The target is a DUF6794 domain-containing protein from Prevotellaceae, and the sequence used here may be just one domain of it. The site is mostly helical, with hydrophobic side chains lying among polar and charged ones. The binder is a nanobody (VHH). The structures and binding effects described here all come from calculation, and none has been measured.

Target sequence: MARCPKTAAEAFKRLDKRLSEGEKKAIRDAEDMVEFHFSLGLWIRNYWIHTGERENLESLLKDVGEPEFLIGDMASSAILDAYQKHLKE

Starting nanobody: QVQLQESGGGLVEAGGSLRLSCLGSGLTSSYEAFGWFRQAPGKEREFVASIEVSTGNTNYADSVKGRFTISRDNAKNTVYLQMSSLKPEDTAVYYCAGIDEQFRIVWGQGTQVTVSS

Computed backbone of the complex, before any changes:
Amino acid sequence: MARCPKTAAEAFKRLDKRLSEGEKKAIRDAEDMVEFHFSLGLWIRNYWIHTGERENLESLLKDVGEPEFLIGDMASSAILDAYQKHLKE
Amino acid sequence: QVQLQESGGGLVEAGGSLRLSCLGSGLTSSYEAFGWFRQAPGKEREFVASIEVSTGNTNYADSVKGRFTISRDNAKNTVYLQMSSLKPEDTAVYYCAGIDEQFRIVWGQGTQVTVSS
Repeated sequence: MARCPKTAAEAFKRLDKRLSEGEKKAIRDAEDMVEFHFSLGLWIRNYWIHTGERENLESLLKDVGEPEFLIGDMASSAILDAYQKHLKE
Repeated sequence: QVQLQESGGGLVEAGGSLRLSCLGSGLTSSYEAFGWFRQAPGKEREFVASIEVSTGNTNYADSVKGRFTISRDNAKNTVYLQMSSLKPEDTAVYYCAGIDEQFRIVWGQGTQVTVSS
């Protein structure tokens, strides 16, 4: 399986698997995501964004409704914000 | 359980300087990144600065850019916040934070910084 997921569904499935129920609740209920961008965002950058799998990242960004050109912190923040939205549904 | 210990806080005059230290400890001391946050009375905790261990990349809140410098001593598992040109609005409890190997935040207990006018 590619390191960077190509779809929101796969990305969120991997995040669901990594996070405890308490952690998901904290993300869902957070008014300010800065601590998660600091912590979980670093993991996303290390393993999904900085891997060189640009085509997969572009597909994922498109699937979450964000510009395909996002990189670094902006890309990880976009993915995490989409995940928070997903947890609220 | 706290495995980070801040030190170096205190009272300082406006325009002055102060250096905070944060010592990481424990059986495994591998951190992915370190950061400093601060909380003034009646306010939410806010980000101040961060440093990624593997790259050395740093990031700063706009309110402290040019005045604060985060650094790390690789040999001592210690992170520092050098604060210069201090202002009364920098008064807060300053917390060290570390990101562990599971990419979770480990918080210190905090150190008080008070900047008098």

Residues are numbered sequentially along each chain, not by an antibody scheme. The target's site includes Arg18, Glu23, Val34, Glu35, Phe38, Ser39, Leu42, Trp43, Arg45, Asn46, Tyr47 and Asp73. Each step makes one mutation in the nanobody and compares it with the parent sequence, the best design up to that point.

What happens when Ile99 in CDR3 is mutated to Thr?

Prediction: The variant binds about as well as the parent sequence, which is kept. Ile99 rests against the target's Phe38 and Ser39. Thr keeps those contacts and adds a hydrogen bond to the backbone of Phe38, while the nanobody's Ala33, Phe37 and Phe47 pick up packing nearby. The cost of burying a polar hydroxyl may cancel these gains.

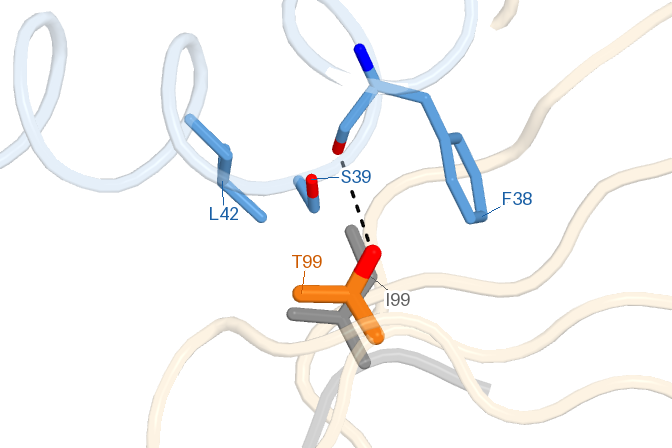
Ile99 to Thr beside the target's Phe38, Ser39 and Leu42, with the old side chain in gray, the new one in orange and target residues in blue. Only one of the repeated predictions is pictured each time, with dashes for its possible hydrogen bonds; a bond that most other predictions lack is treated as absent in the text.

How does Glu52 to Gln, in CDR2, affect binding?

Prediction: The variant is predicted to bind worse and is dropped. Glu52 lies against the target's Leu42, whereas Gln hydrogen-bonds to Asn46 instead. The nanobody's Ile105 also loses its hold on the target's Glu35 and Ser39. Since Gln is nearly the same shape as Glu, the negative charge probably matters.

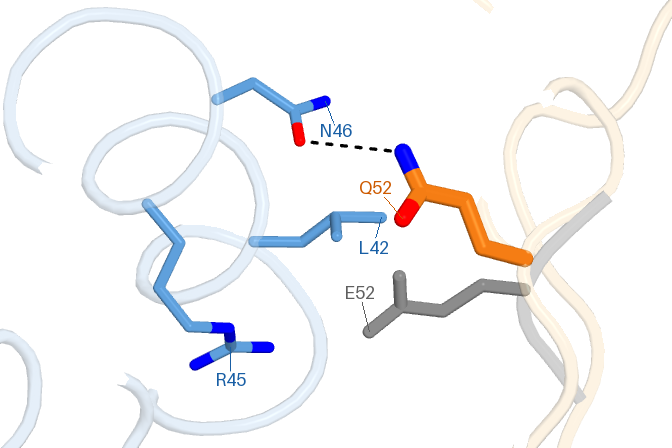
Glu52 to Gln, with the target's Leu42, Arg45 and Asn46.

What is the effect of Phe103 to Trp in CDR3?

Prediction: Binding is expected to be worse, so Phe stays. Its ring sits against the target's Leu42, Trp43 and Tyr47. The Trp variant cannot be placed reliably, so its contacts are unknown, though the larger double ring may be too bulky here.

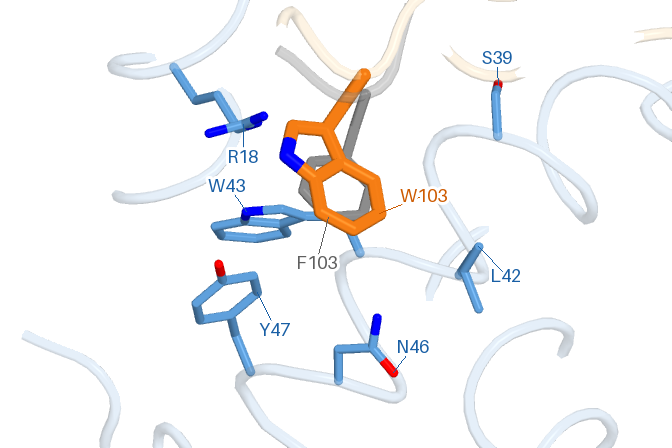
Phe103 to Trp, with target residues including Leu42, Trp43, Asn46 and Tyr47.

What if Glu52 in CDR2 becomes Ser?

Prediction: This variant is predicted to bind much worse and is set aside. No dependable binding arrangement emerges for it. Ser lacks both the charge of Glu and the length that lets it reach the target's Leu42, which may be why it fares worse than Gln.

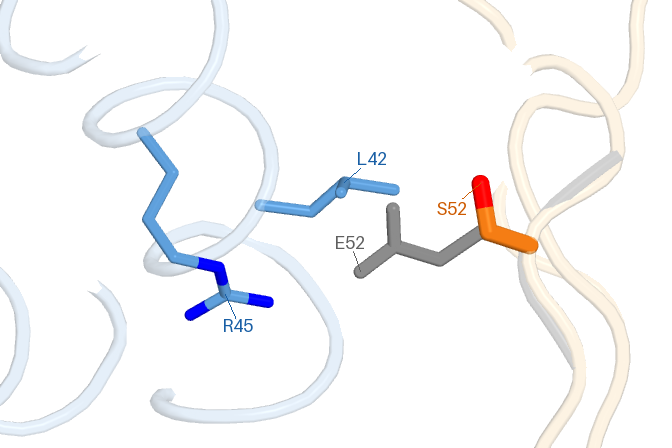
Glu52 to Ser, laid onto the parent's pose, near the target's Leu42 and Arg45.

How does the nanobody fare with Ile99 to Val in CDR3?

Prediction: It is predicted to bind better, and this variant becomes the parent sequence. Val, one carbon smaller than Ile, still meets the target's Phe38 and Ser39, and the nanobody's framework Phe47 now reaches the target's Val34. A smaller side chain may let the surfaces settle together. Thr is similar in size and also brings Phe47 into contact, so Val's advantage plausibly lies in being both compact and nonpolar.

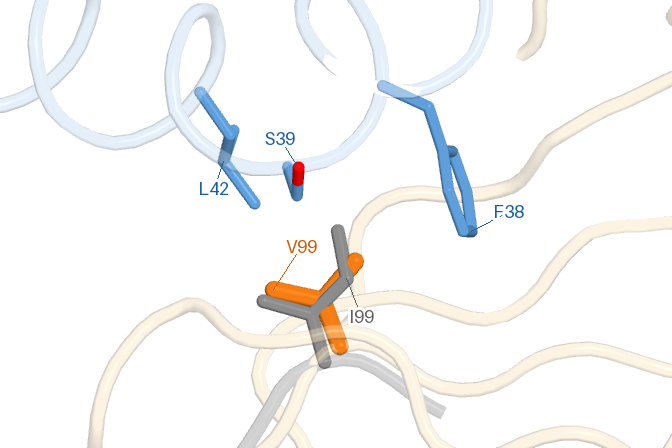
Ile99 to Val, with the target's Phe38, Ser39 and Leu42.

What does Phe103 to Tyr do in CDR3?

Prediction: The variant is expected to bind better, so Tyr103 joins Val99 in the parent sequence. The ring keeps its contacts with the target's Leu42, Trp43 and Tyr47, and the residue gains a hydrogen bond to Asn46. Tyr appears to add a polar link while preserving the fit of a single aromatic ring.

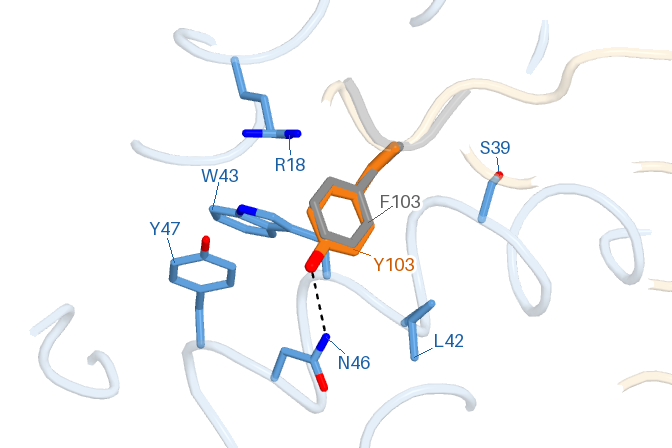
Phe103 to Tyr, with target residues including Leu42, Trp43, Asn46 and Tyr47.

What follows from Glu32 to Thr in CDR1?

Prediction: Modelled binding is worse, and Glu is retained. Glu32 only grazes the target's Leu42 and Asn46, and Thr grazes Leu42 alone. So small a change in contact does not readily explain the result.

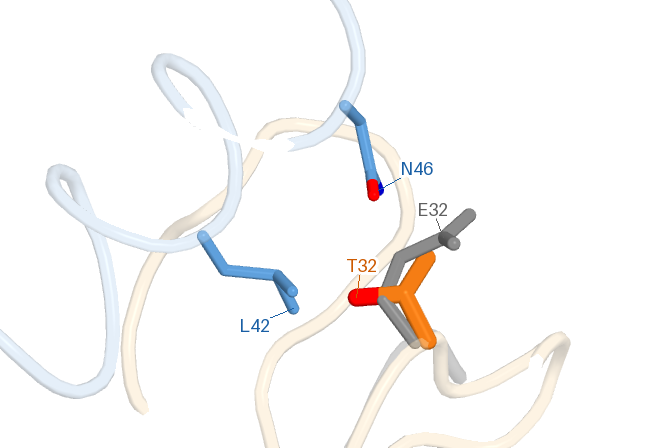
Glu32 to Thr, with the target's Leu42 and Asn46.

How does Gln102 to Glu, in CDR3, compare with the parent sequence?

Prediction: Binding is expected to stay about the same, and the mutation is not carried forward. Both residues hold the target's Arg18 through a backbone hydrogen bond, which need not depend on the side chain. The new negative charge forms no salt bridge, despite the nearby arginine.

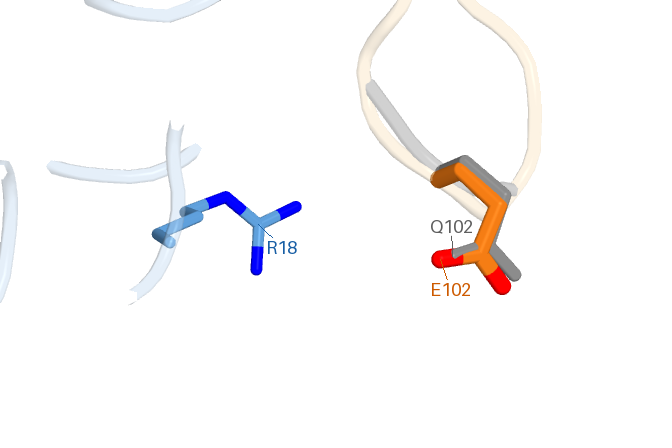
Gln102 to Glu, with the target's Arg18.

What happens with Gly35 to Val in CDR1?

Prediction: The nanobody is predicted to bind much worse, so Gly stays. Gly35 is in faint contact with the target's Phe38, and Val presses directly against that ring. The neighbours rearrange: the nanobody's Ala97 loses Phe38, its Phe47 moves from the target's Val34 to Phe38, and its Phe37 picks up Val34. Glycine probably leaves room that the target's ring needs, so the added contact comes at the expense of the overall fit.

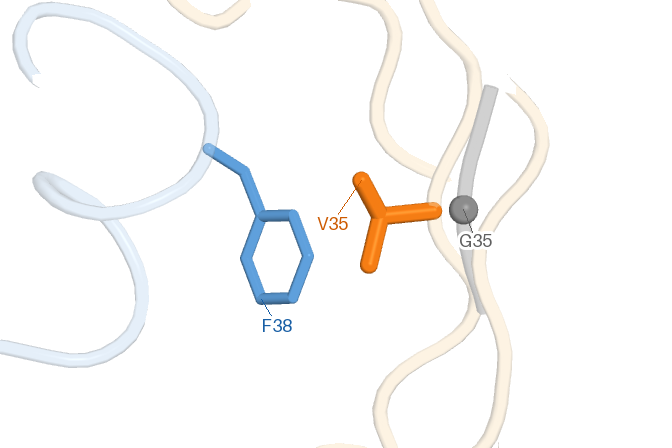
Gly35 to Val, with the target's Phe38.

What is the result of Ala97 to Met in CDR3?

Prediction: Computed binding is much worse, and the mutation is discarded. Ala97 touches the target's Phe38, but Met lies against Glu35 instead. The nanobody's Phe37, Val99 and Ile105 all lose Phe38 as well, although Phe47 gains it and other contacts appear nearby. The long side chain seems to displace the target's ring from the pocket these residues form.

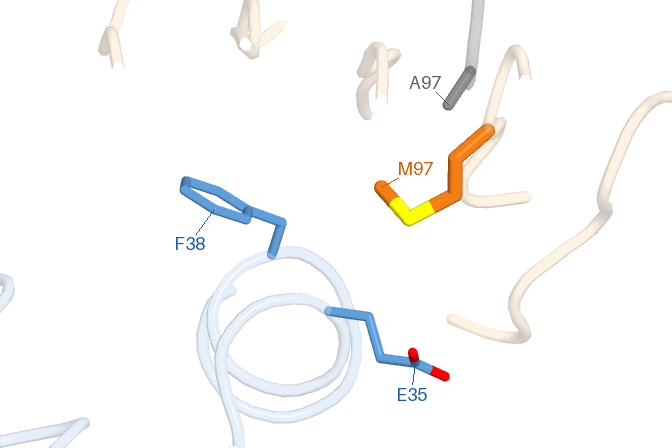
Ala97 to Met, with the target's Glu35 and Phe38.

What if Glu32 in CDR1 is replaced by Ile?

Prediction: The variant is predicted to bind much worse and is not kept. Ile makes firmer contact with the target's Leu42 than Glu does, but no longer brushes Asn46. The contacts do not account for so large a loss. Both Thr and Ile remove a charge and branch close to the backbone, and either feature might suit this loop poorly.

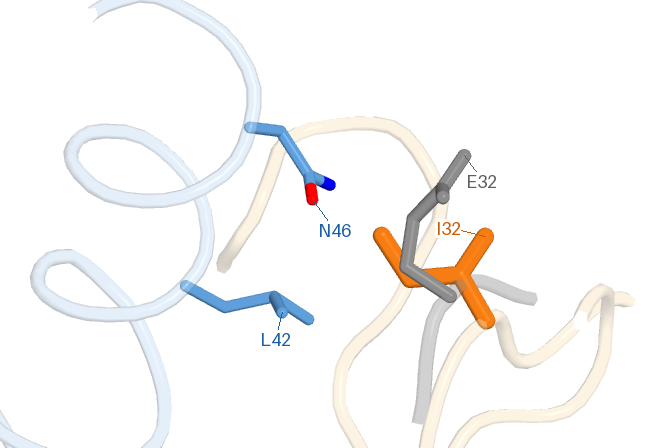
Glu32 to Ile, with the target's Leu42 and Asn46.

How does Tyr103 to Ala, in CDR3, change binding?

Prediction: Much worse binding is expected, and Tyr remains. Ala touches the target's Leu40 and Trp43 but gives up Leu42, Tyr47 and the hydrogen bond to Asn46. A methyl group presumably cannot cover this patch. Together with the Phe and Trp results, this suggests that a single aromatic ring is the best-fitting size.

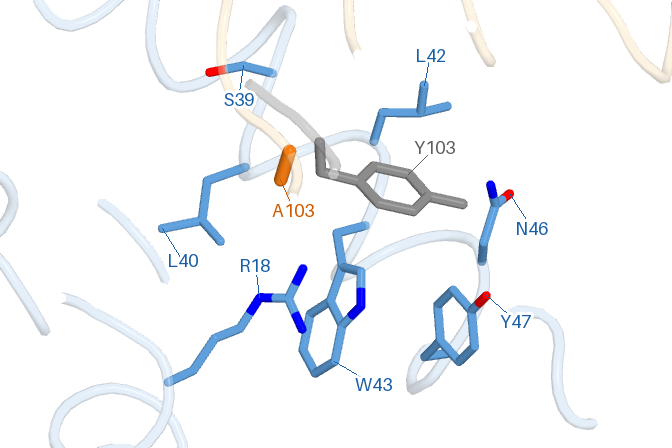
Tyr103 to Ala, with target residues including Leu40, Leu42, Trp43, Asn46 and Tyr47.

What does Glu101 to Ser do in CDR3?

Prediction: The variant is predicted to bind much as before, and the parent sequence stands. Neither side chain makes lasting contact with the target, which is probably why size and charge matter little here.

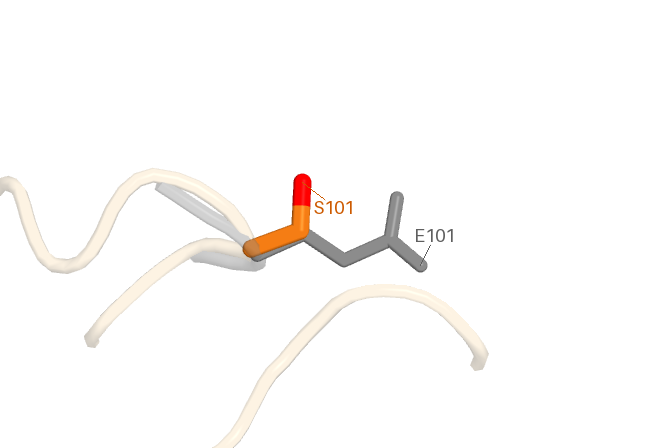
Glu101 to Ser, with no target residue close enough to be drawn.

What comes of mutating Glu52 in CDR2 to Gly?

Prediction: Binding is modelled as much worse, so Glu is kept. In the current parent, Glu52 rests on the target's Leu42 and forms a salt bridge with the target's Arg45, though it also sits near the like-charged Asp73. Gly makes no stable contact. A separate salt bridge, from the nanobody's own Arg45 to the target's Glu35, is lost too. Relief from Asp73 apparently does not make up for these losses.

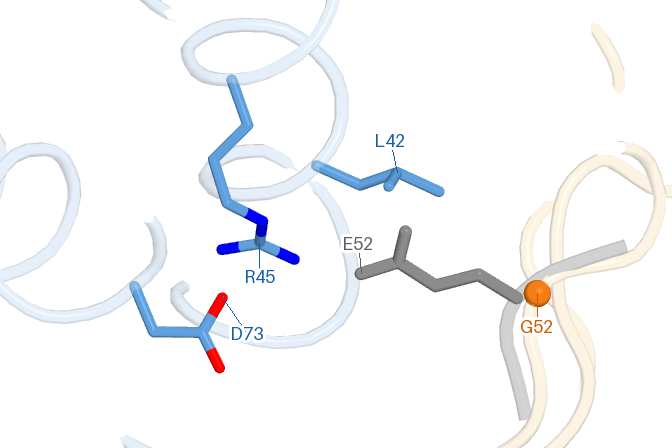
Glu52 to Gly, with the target's Leu42, Arg45 and Asp73.

How does Phe34 to Val, in CDR1, turn out?

Prediction: The nanobody is expected to bind worse, and the mutation is dropped. Either residue only skims the target's Phe38, but contacts shift elsewhere. The nanobody's Phe37 and Arg45 lose the target's Glu35 and its Phe47 loses the target's Val34, while Ala33 and Phe37 find new partners. This position usually points into a nanobody's core, so Phe34 may support the binding surface from behind.

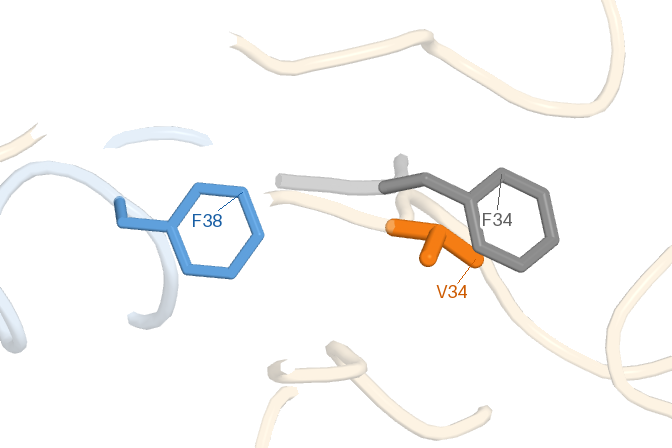
Phe34 to Val, with the target's Phe38.

What is the effect of Arg104 to Tyr in CDR3?

Prediction: Computed binding is essentially unchanged, and Arg stays in the parent sequence. Arg104 forms a salt bridge with the target's Glu23. Tyr lies against the same residue and hydrogen-bonds to it, which seems to be an even trade.

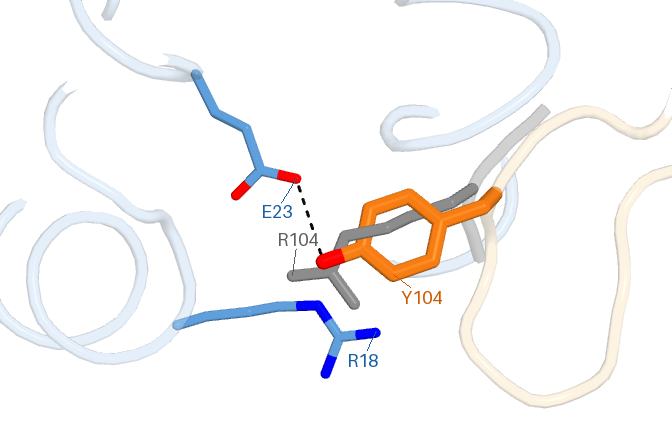
Arg104 to Tyr, with the target's Arg18 and Glu23.

What happens when Glu52 in CDR2 is changed to Arg?

Prediction: The variant is predicted to bind much worse and is not adopted. Arg hydrogen-bonds to the target's Asn46 but loses the Leu42 contact and the salt bridge to the target's Arg45, which it would now tend to repel. It forms no bridge to Asp73. Framework contacts with the target's Val34 and Glu35 also fall away. All the replacements tried here suggest that the position needs both reach and negative charge.

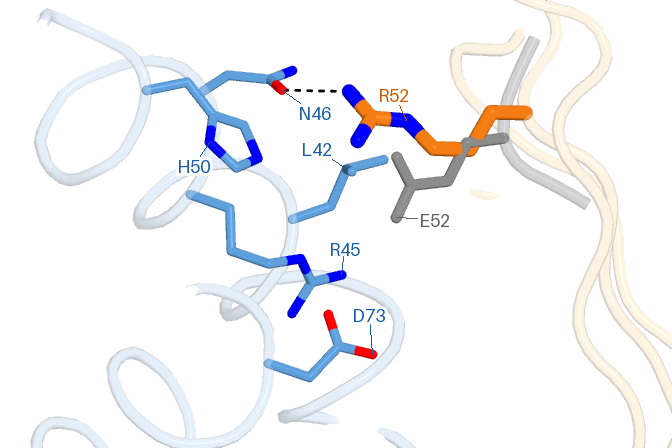
Glu52 to Arg, with target residues including Leu42, Arg45, Asn46 and Asp73.

The best design overall carries Ile99 to Val and Phe103 to Tyr. It is predicted to bind much better than the starting nanobody, with moderate confidence in the modelled interface.

Final nanobody: QVQLQESGGGLVEAGGSLRLSCLGSGLTSSYEAFGWFRQAPGKEREFVASIEVSTGNTNYADSVKGRFTISRDNAKNTVYLQMSSLKPEDTAVYYCAGVDEQYRIVWGQGTQVTVSS

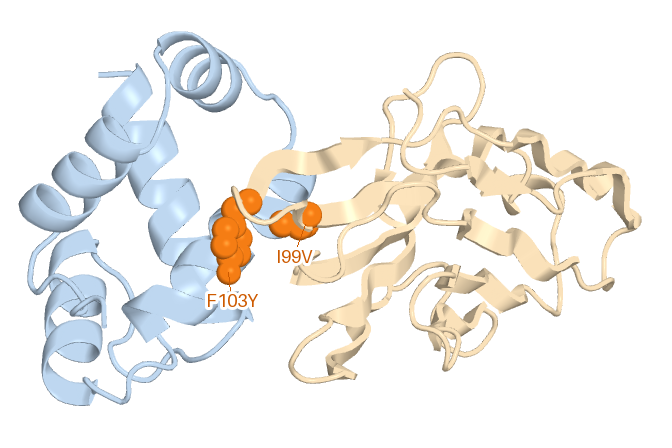
The whole final complex, with the target in pale blue, the nanobody in pale orange and the side chains that differ from the start as orange spheres.

The predictions favor a binder that cradles the target's Phe38 without crowding it. The nanobody's Phe37, Ser50, Ala97, Val99 and Ile105 surround that ring, with a compact nonpolar side chain preferred at 99 and very small residues at 35 and 97. Position 103 does best with Tyr, whose single ring covers the target's Leu42, Trp43 and Tyr47 while the residue hydrogen-bonds to Asn46. Position 52 calls for Glu, which rests on Leu42 and pairs with the target's Arg45. Framework contacts with the target's Val34 and Glu35 complete the interface, and several poorer variants lose them.

The predictions argue against added bulk at 35 or 97, Trp or Ala at 103, and loss of the acid at 52. They also favor keeping the nanobody's Glu32 and Phe34, little as these touch the target. Positions 101, 102 and 104 tolerate the substitutions tried, with no predicted gain.